Interviewer: The target is the manganese transport regulator from Candidatus Verstraetearchaeota.

Target sequence: MCFHMSYREHKNPEDYLEFIYLNSEESSKGLVKIKEISGALGVFPSTVTEMMQRLSEKGLVIRVDYEGVRLTETGRATAKAVLSRHRILECFFYQYLGMAPEEVSDEICGIEHHISERVLARLYEKLGRPKYCPHGKPIPMAHQEG

Starting antibody Fv, VH and VL: VH: QVQLQESGPGLVKPSETLSLTCTVSGFSVSGDPWHWVRQAPGKGLEWLGVIFSSGLTRYNTPFTSRLTISVDTSKNQFSLKLSSVTAADTAVYYCARLNYDRPAHWGQGTLVTVSS VL: EIVLTQSPDFQSVTPKEKVTITCRASQSVELTLHWYQQKPDQSPKLLIKHAKDLESGIPSRFSGSGSGTDFTLTINSLEAEDAATYYCQQGYNYPGTFGQGTKLEIK

In silico complex, binder last:
């Protein structure tokens, strides 16, 4: 995942949503603490707080006083789309170029925020609509009709 | 349905080149990585190598100097050549689709005996 | 290269008993560990993909567990037709490797 890539001063808002999504399923209320986000993304807690405010204003997260943050329904859908882009790109490098996800982590993290839904859909089709990434993790896009 | 079928000589003389072809039906050979695996009599499965949709290949380390895998898109086939064979290369050879996500598909296997 | 070590190499088992086969990877393969069954003179047959996902058409007595480096194939009530050699295989990295195999025979 892109969480330990620290060659950038600030993380893309999508990286926050993706992290919250991945870590909310381990919480009984779907809550993720500011400290957890700060540690994973390598940013100060105050930076995380500012981003959570911005994402809350966009209707993507809900802040719960002294307990953490969780995703709204729209925030969850956005995070699933980001994770799908990440894992589909992993499939591309593995299937076509023989490169394991570890070898291309930086490139995937750079590309995933810029690939359009239209281009991704064509890539997904060309790859054969994979349900899992090369490391056996589910691709959310493939499991939506569920 | 994806189906794979190996073909080639069942007997090869020592020091010569073992050559096999896998014919793929029900799927484009250009659409997925394709593998060769072998099994010496009474022994386990040994991965030989893979060819990717890009044309790149990866070979198991002991075979890097002797193994060539190639693709013929016009015939929807991929092939194996193993040079300088010895009796140790006697095995059942399988072509396979061992994709990380899709169901595995194996050919029936073909026995190749290396003997004088 | 990721080495897969299976245990045991051979096991003679009584029908209807539980059988456990293990596979240990020399480094983490996360969930990308698959189990195959091979009967004499046949191609390998996929049983379980991604450590625990039962392949379509495989009896529910087969199950898989584990992640990372330690994996287990379980046959909960062995039937005579399960006499075969079993292989684990990792698809995590190239070269793709197989365990050495576990042969099951009926007592």
């Amino acid at each position: 995942m892109c969480f330990h890539m620290s060659y950038r001063e600030h993380k893309n808002p999508e990286d926050y949503l993706e992290f919250i999504y991945l870590n909310s399923e381990e919480s009984s209320k779907g809550l993720v603490k500011i400290k957890e986000i700060s540690g994973a993304l390598g940013v100060f807690p105050s930076t995380v707080t500012e981003m959570m405010q911005r994402l809350s204003e966009k209707g993507l997260v809900i802040r719960v006083d002294y307990e953490g943050v969780r995703l709204t329904e729209t925030g969850r859908a956005t995070a699933k789309a980001v994770l799908s882009r990440h894992r589909i790109l992993e499939c591309f490098f593995y299937q076509y170029l023989g490169m394991a996800p570890e070898e291309v982590s930086d490139e995937i993290c750079g590309i995933e925020h810029h690939i359009s839904e239209r281009v991704l859909a064509r890539l997904y089709e060309k790859l054969g609509r994979p349900k899992y990434c090369p490391h056996g993790k589910p691709i959310p896009m493939a499991h939506q009709e569920g | 349905q994806v189906q794979l079928q190996e073909s080639g000589p069942g007997l090869v003389k020592p020091s010569e080149t073992l050559s096999l072809t896998c014919t793929v039906s029900g799927f484009s050979v250009s659409g997925d990585p394709w593998h060769w695996v072998r099994q010496a009599p009474g022994k386990g499965l040994e991965w030989l190598g893979v060819i990717f949709s890009s044309g790149l290949t990866r070979y198991n380390t002991p075979f890097t100097s002797r193994l060539t895998i190639s693709v013929d898109t016009s015939k929807n086939q991929f092939s194996l050549k193993l040079s300088s064979v010895t009796a140790a290369d006697t095995a059942v050879y399988y072509c396979a689709r061992l994709n990380y996500d899709r169901p595995a598909h194996w050919g029936q296997g073909t026995l190749v005996t290396v003997s004088s | 290269e990721i080495v897969l070590t299976q245990s045991p190499d051979f096991q003679s088992v009584t029908p209807k008993e539980k059988v456990t086969i293990t596979c240990r990877a020399s480094q983490s393969v996360e969930l990308t560990l698959h189990w195959y069954q091979q009967k004499p003179d046949q191609s390998p047959k996929l049983l379980i993909k991604h450590a625990k996902d039962l392949e379509s058409g495989i009896p529910s007595r087969f199950s898989g567990s584990g992640s990372g480096t330690d994996f287990t194939l379980t046959i909960n009530s062995l039937e005579a037709e399960d006499a075969a050699t079993y292989y684990c295989q990792q698809g995590y990295n190239y070269p793709g490797t197989f365990g050495q195999g576990t042969k099951l025979e009926i007592k």

Designer: Every structure and binding effect here is predicted by computation, not measured in a laboratory.

Interviewer: With each chain numbered sequentially, the first trial is VH F52L + VL Y92F. What happens?

Designer: It ranks higher than the start and becomes the template, the design that further changes build on. VH F52 packs only against target G98, whereas leucine reaches Y96, L97 and G98. Neighbouring VH S53 gains hydrogen bonds to target Q95. VL 92 still touches target E102 and H135 without its hydroxyl. Leucine may let its loop settle closer, but neither change is tested alone.

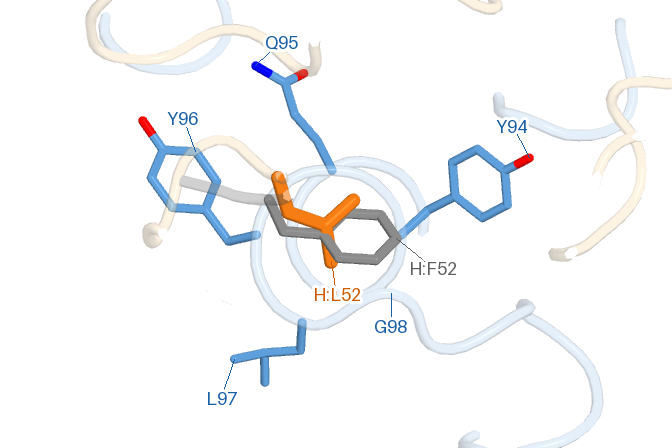
VH F52L beside target Y96, L97 and G98, with the old side chain gray, the new one orange and the target blue. Only one of the repeated predictions is pictured each time, with dashes for its possible hydrogen bonds; the discussion ignores those that don't recur across predictions.

Interviewer: What about VH N99W + VL E30S + VL G96W?

Designer: Predicted binding is stronger, and all three enter the template. VH N99 only grazes target Q95, while tryptophan lies against both Y94 and Q95. VL W96 hydrogen-bonds to target Y94, where glycine had no lasting contact. The large rings plausibly fill unused space. Meanwhile, VL 30 keeps its packing against target H135 but loses the hydrogen bond, and VH L52 loses its target contacts.

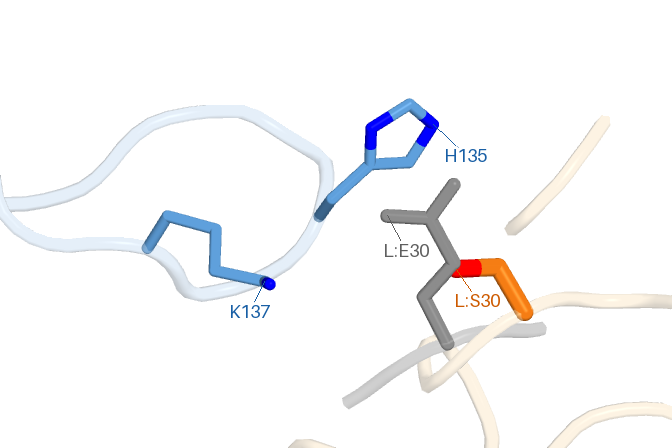
VL E30S with target H135 and K137.

Interviewer: How does VH L56V + VL G91E + VL F92Y fare?

Designer: It is far inferior by the score, so the template stays. The shorter VH V56 hardly reaches target L97, and VH G31, P33 and S53 lose contacts with target Q95. VL E91 retains the backbone hydrogen bond to target Y94, and VL Y92 adds a hydrogen bond to target E102. Lost hydrophobic packing or the new negative charge could be responsible.

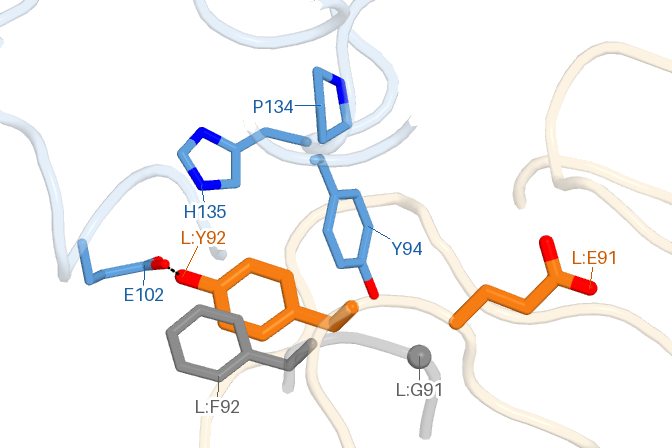
VL F92Y and VL G91E with target Y94, E102, P134 and H135.

Interviewer: And VH S54D + VL G91A + VL Y94T?

Designer: Predicted affinity is much lower, and no reliable binding pose emerges. In the template, VH S54 bonds to the backbone of target Y96, the VL G91 backbone bonds to target Y94, and VL Y94 rests against target Y94 and G98. Aspartate cannot donate a hydrogen bond as serine can, and threonine covers less surface than tyrosine, so either might contribute.

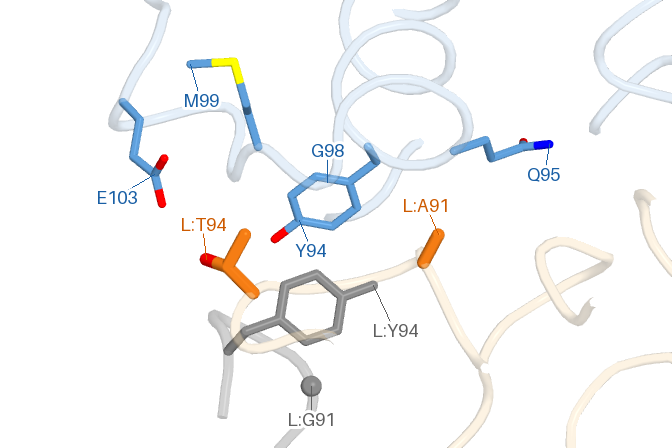
VL Y94T and VL G91A with target Y94, Q95, G98, M99 and E103.

Interviewer: What comes of VH R58K + VH P103D + VL G91T?

Designer: The set is predicted to be helpful and joins the template. VL T91 preserves the backbone bond to target Y94, and VL T32 gains packing against target H135. However, VH K58 loses arginine's bond to the target G98 backbone, and VH 103 has no stable target contact before or after. The contacts do not readily explain the gain. The target Q95 contacts lost in the third trial disappear here too, so they seem dispensable.

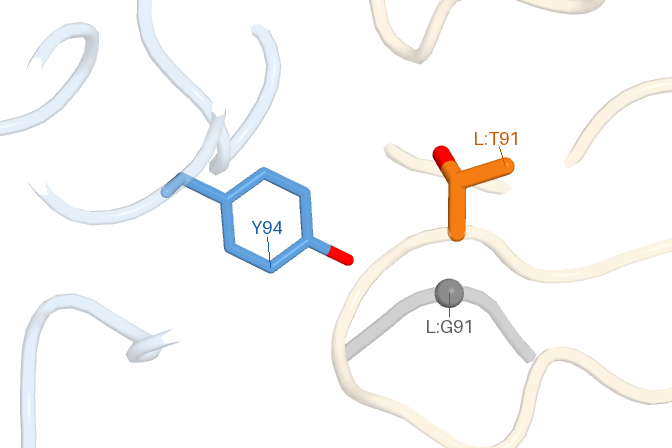
VL G91T with target Y94.

Interviewer: Next is VH V29I + VH G55D + VL L31I.

Designer: It ranks about level, leaving the template unchanged. Neither VH position engages the target before or after. VL I31 keeps touching target G136 and adds Y132, but loses leucine's backbone bond to H135. VL F92 and N93 gain bonds to that histidine while some packing elsewhere is lost, so the effects may cancel.

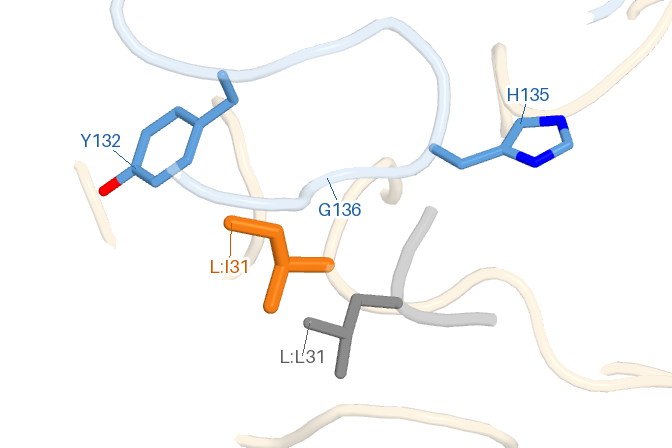
VL L31I with target Y132, H135 and G136.

Interviewer: What does VH L56K + VL S30I + VL N93D do?

Designer: Predicted binding is far weaker, with no dependable pose. Lysine puts a charge where VH L56 meets hydrophobic target L97. Isoleucine removes the hydroxyl of VL S30, which in this template bonds to the target H135 backbone. Aspartate replaces VL N93 near acidic target E103. Any of these could be costly.

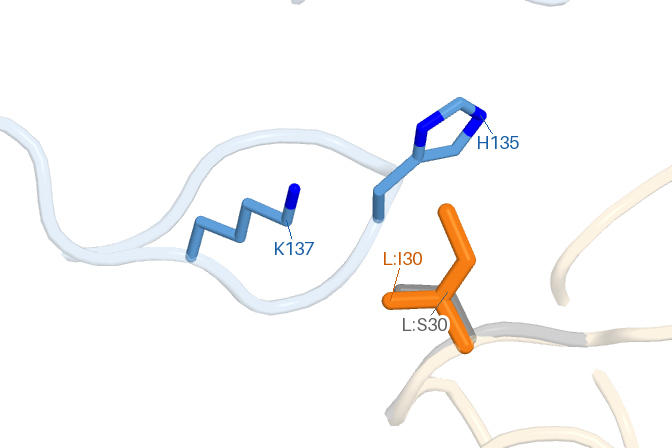
VL S30I laid onto the earlier design's pose, with target H135 and K137.

Interviewer: And VH S53D + VH Y100E + VL F92I?

Designer: This ranks far lower and cannot be placed confidently on the target. In the template, VH Y100 nestles among target C91, Y94, Q95, C133 and P134, a largely nonpolar patch that probably suits a ring better than a charge. The packing of VH S53 against target Y96 and of VL F92 against target E102 and H135 is also at risk.

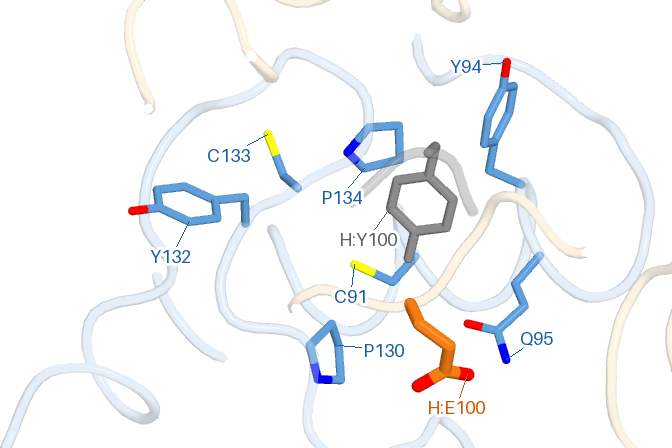
VH Y100E laid onto the earlier design's pose, with target C91, Y94, Q95, C133 and P134.

Interviewer: How about VH G55D + VH L98I?

Designer: The pair is predicted to be harmful and is dropped. Neither position holds a target contact before or after, yet VH S53 and S54 lose their grip on target Y96, including the bond to its backbone. That suggests an indirect effect on loop shape.

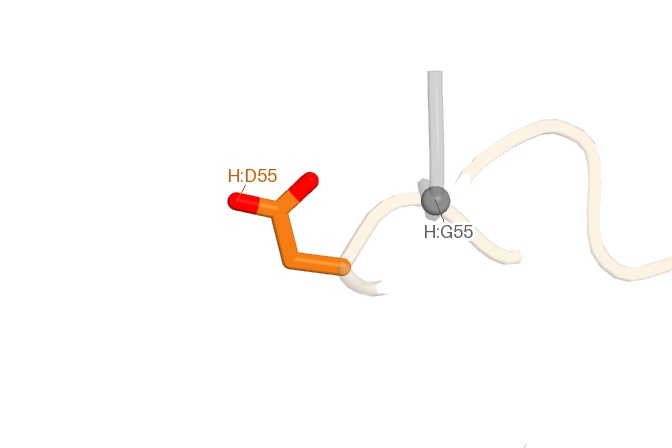
VH G55D, with the old binder laid onto the new pose and no target residue close enough to draw.

Interviewer: What happens with VH V29I + VL L31I?

Designer: They are predicted to be harmless but bring no gain, so the template stands. VH 29 still makes no lasting contact. VL I31 stays against target G136 without the backbone bond to H135, and VL S30 loses its packing there. The sixth trial fares similarly with VH G55D added, which points to VH L98I, alone or with that aspartate, as the likelier problem in the ninth.

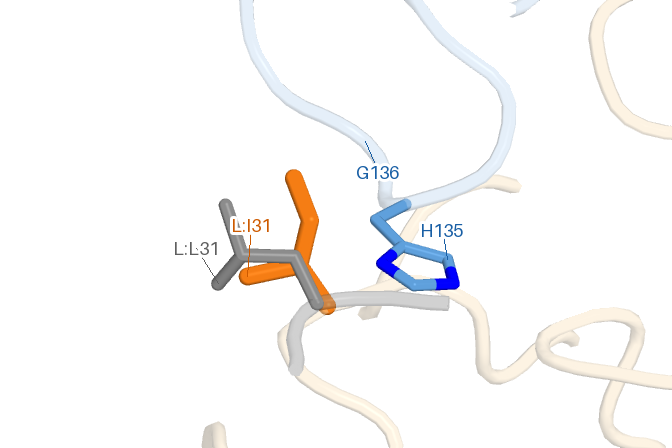
VL L31I with target H135 and G136.

Interviewer: Where does VH L56K + VH Y100I + VL Y94R land?

Designer: It is far inferior by the score and has no trustworthy pose. Charges replace VH L56, beside target L97, and VL Y94, beside target Y94 and G98. VH 100 stays hydrophobic but loses the ring spanning target C91 and P134. Shape may therefore matter there too, though the accompanying changes prevent a firm conclusion.

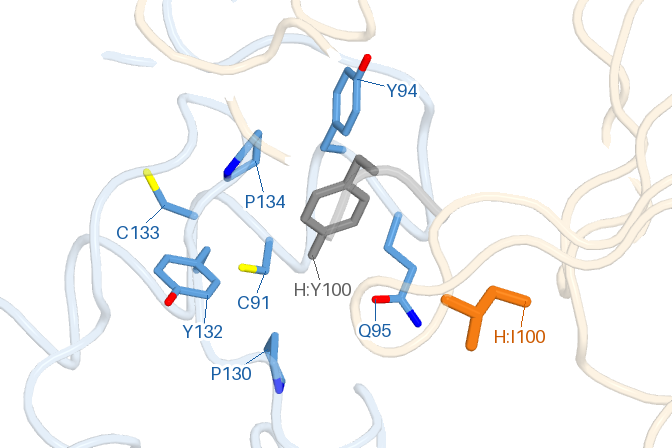
VH Y100I laid onto the earlier design's pose, with target C91, Y94, Q95, C133 and P134.

Interviewer: And VH S54L + VH K58S?

Designer: Predicted affinity is far lower. VH L54 gives up serine's hydrogen bond and packing with target Y96 and merely brushes L97, while VH S58 loses lysine's faint contact with target G98. VH D32 gains a salt bridge to target K126 and VH P33 gains packing, but VL S30 and L31 lose packing against target H135 and G136. The binder seems to shift, perhaps because leucine cannot replace a small hydrogen-bonding anchor.

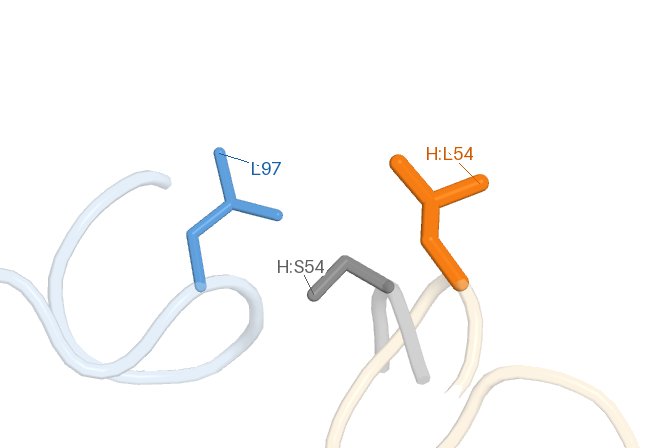
VH S54L with target L97, the old binder laid onto the new pose.

Interviewer: What of VL S30R + VL D53E + VL F92I?

Designer: It ranks lower than the template. The longer VL E53 bonds to and packs against target Y132, which aspartate only skims. VL R30 bonds to target H135, replacing serine's bond to its backbone. VL I92 keeps target H135 but loses E102. The missing ring may outweigh the added contacts, though that change is not isolated.

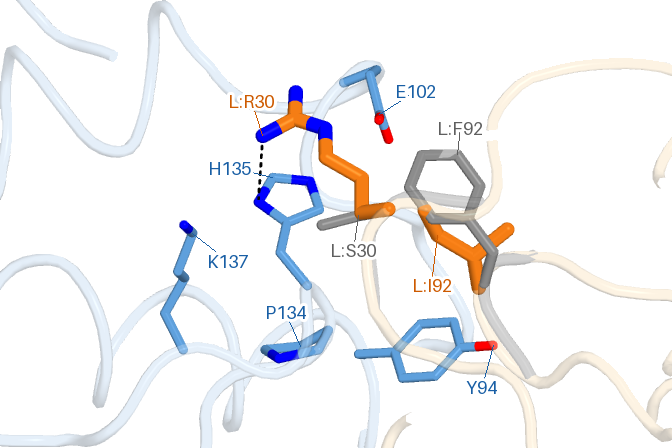
VL F92I and VL S30R with target Y94, E102, P134, H135 and K137.

Interviewer: How does VH D101I + VL T32I + VL F92M compare?

Designer: Predicted binding is much weaker, and the pose is uncertain. In the template, VH D101 lightly touches target P130, K131 and Y132, while VL T32 and F92 both lean on target H135. Altering two neighbours of that histidine may spoil the fit, although losing the aspartate could also matter.

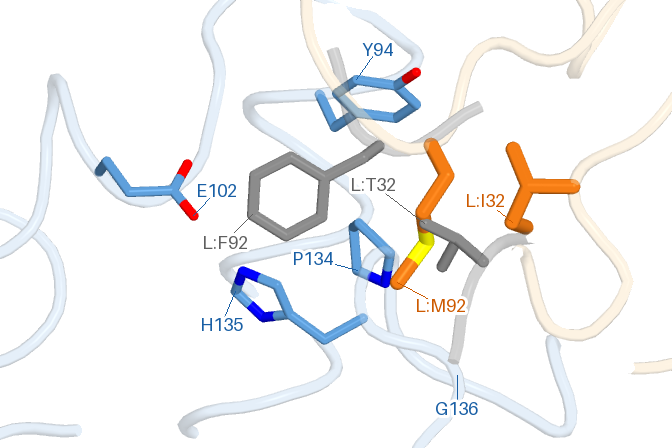
VL F92M and VL T32I with target Y94, E102, P134, H135 and G136.

Interviewer: Which design is best overall?

Designer: The template from the fifth trial, carrying VH F52L + R58K + N99W + P103D and VL E30S + G91T + Y92F + G96W. It ranks far higher than the start, with moderate confidence in its predicted interface.

Final sequence: VH: QVQLQESGPGLVKPSETLSLTCTVSGFSVSGDPWHWVRQAPGKGLEWLGVILSSGLTKYNTPFTSRLTISVDTSKNQFSLKLSSVTAADTAVYYCARLWYDRDAHWGQGTLVTVSS VL: EIVLTQSPDFQSVTPKEKVTITCRASQSVSLTLHWYQQKPDQSPKLLIKHAKDLESGIPSRFSGSGSGTDFTLTINSLEAEDAATYYCQQTFNYPWTFGQGTKLEIK

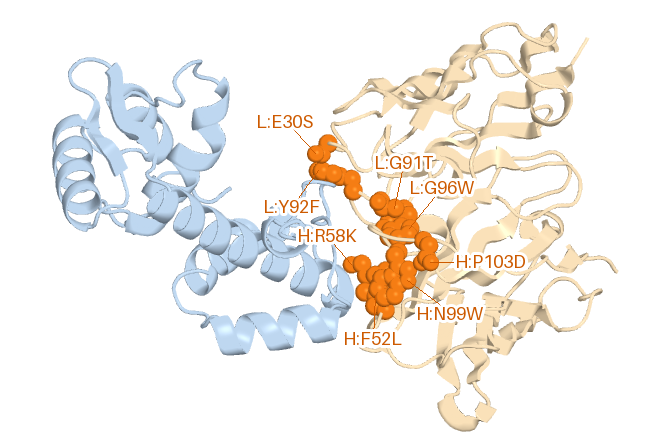
The whole final complex, target pale blue and binder pale orange, with side chains that differ from the start as orange spheres.

Interviewer: What does this target want from a binder?

Designer: The predictions favor aromatic rings around target Y94 and Q95, supplied by VH W99, VH Y100, VL Y94 and VL W96, with a backbone bond from VL T91. Along target Y96 and L97, they favor small polar VH S53 and S54 beside hydrophobic VH L56. Around target H135 and G136, they favor compact VL S30 and T32, aromatic VL F92, and leucine or isoleucine at VL 31.

They disfavor sets that remove those rings, put charge at VH 53, 54, 56 or 100, or add bulk at VH 54. Extra hydrogen bonds or salt bridges do not guarantee higher predicted affinity. Because the changes come in groups, each single-position preference remains an inference.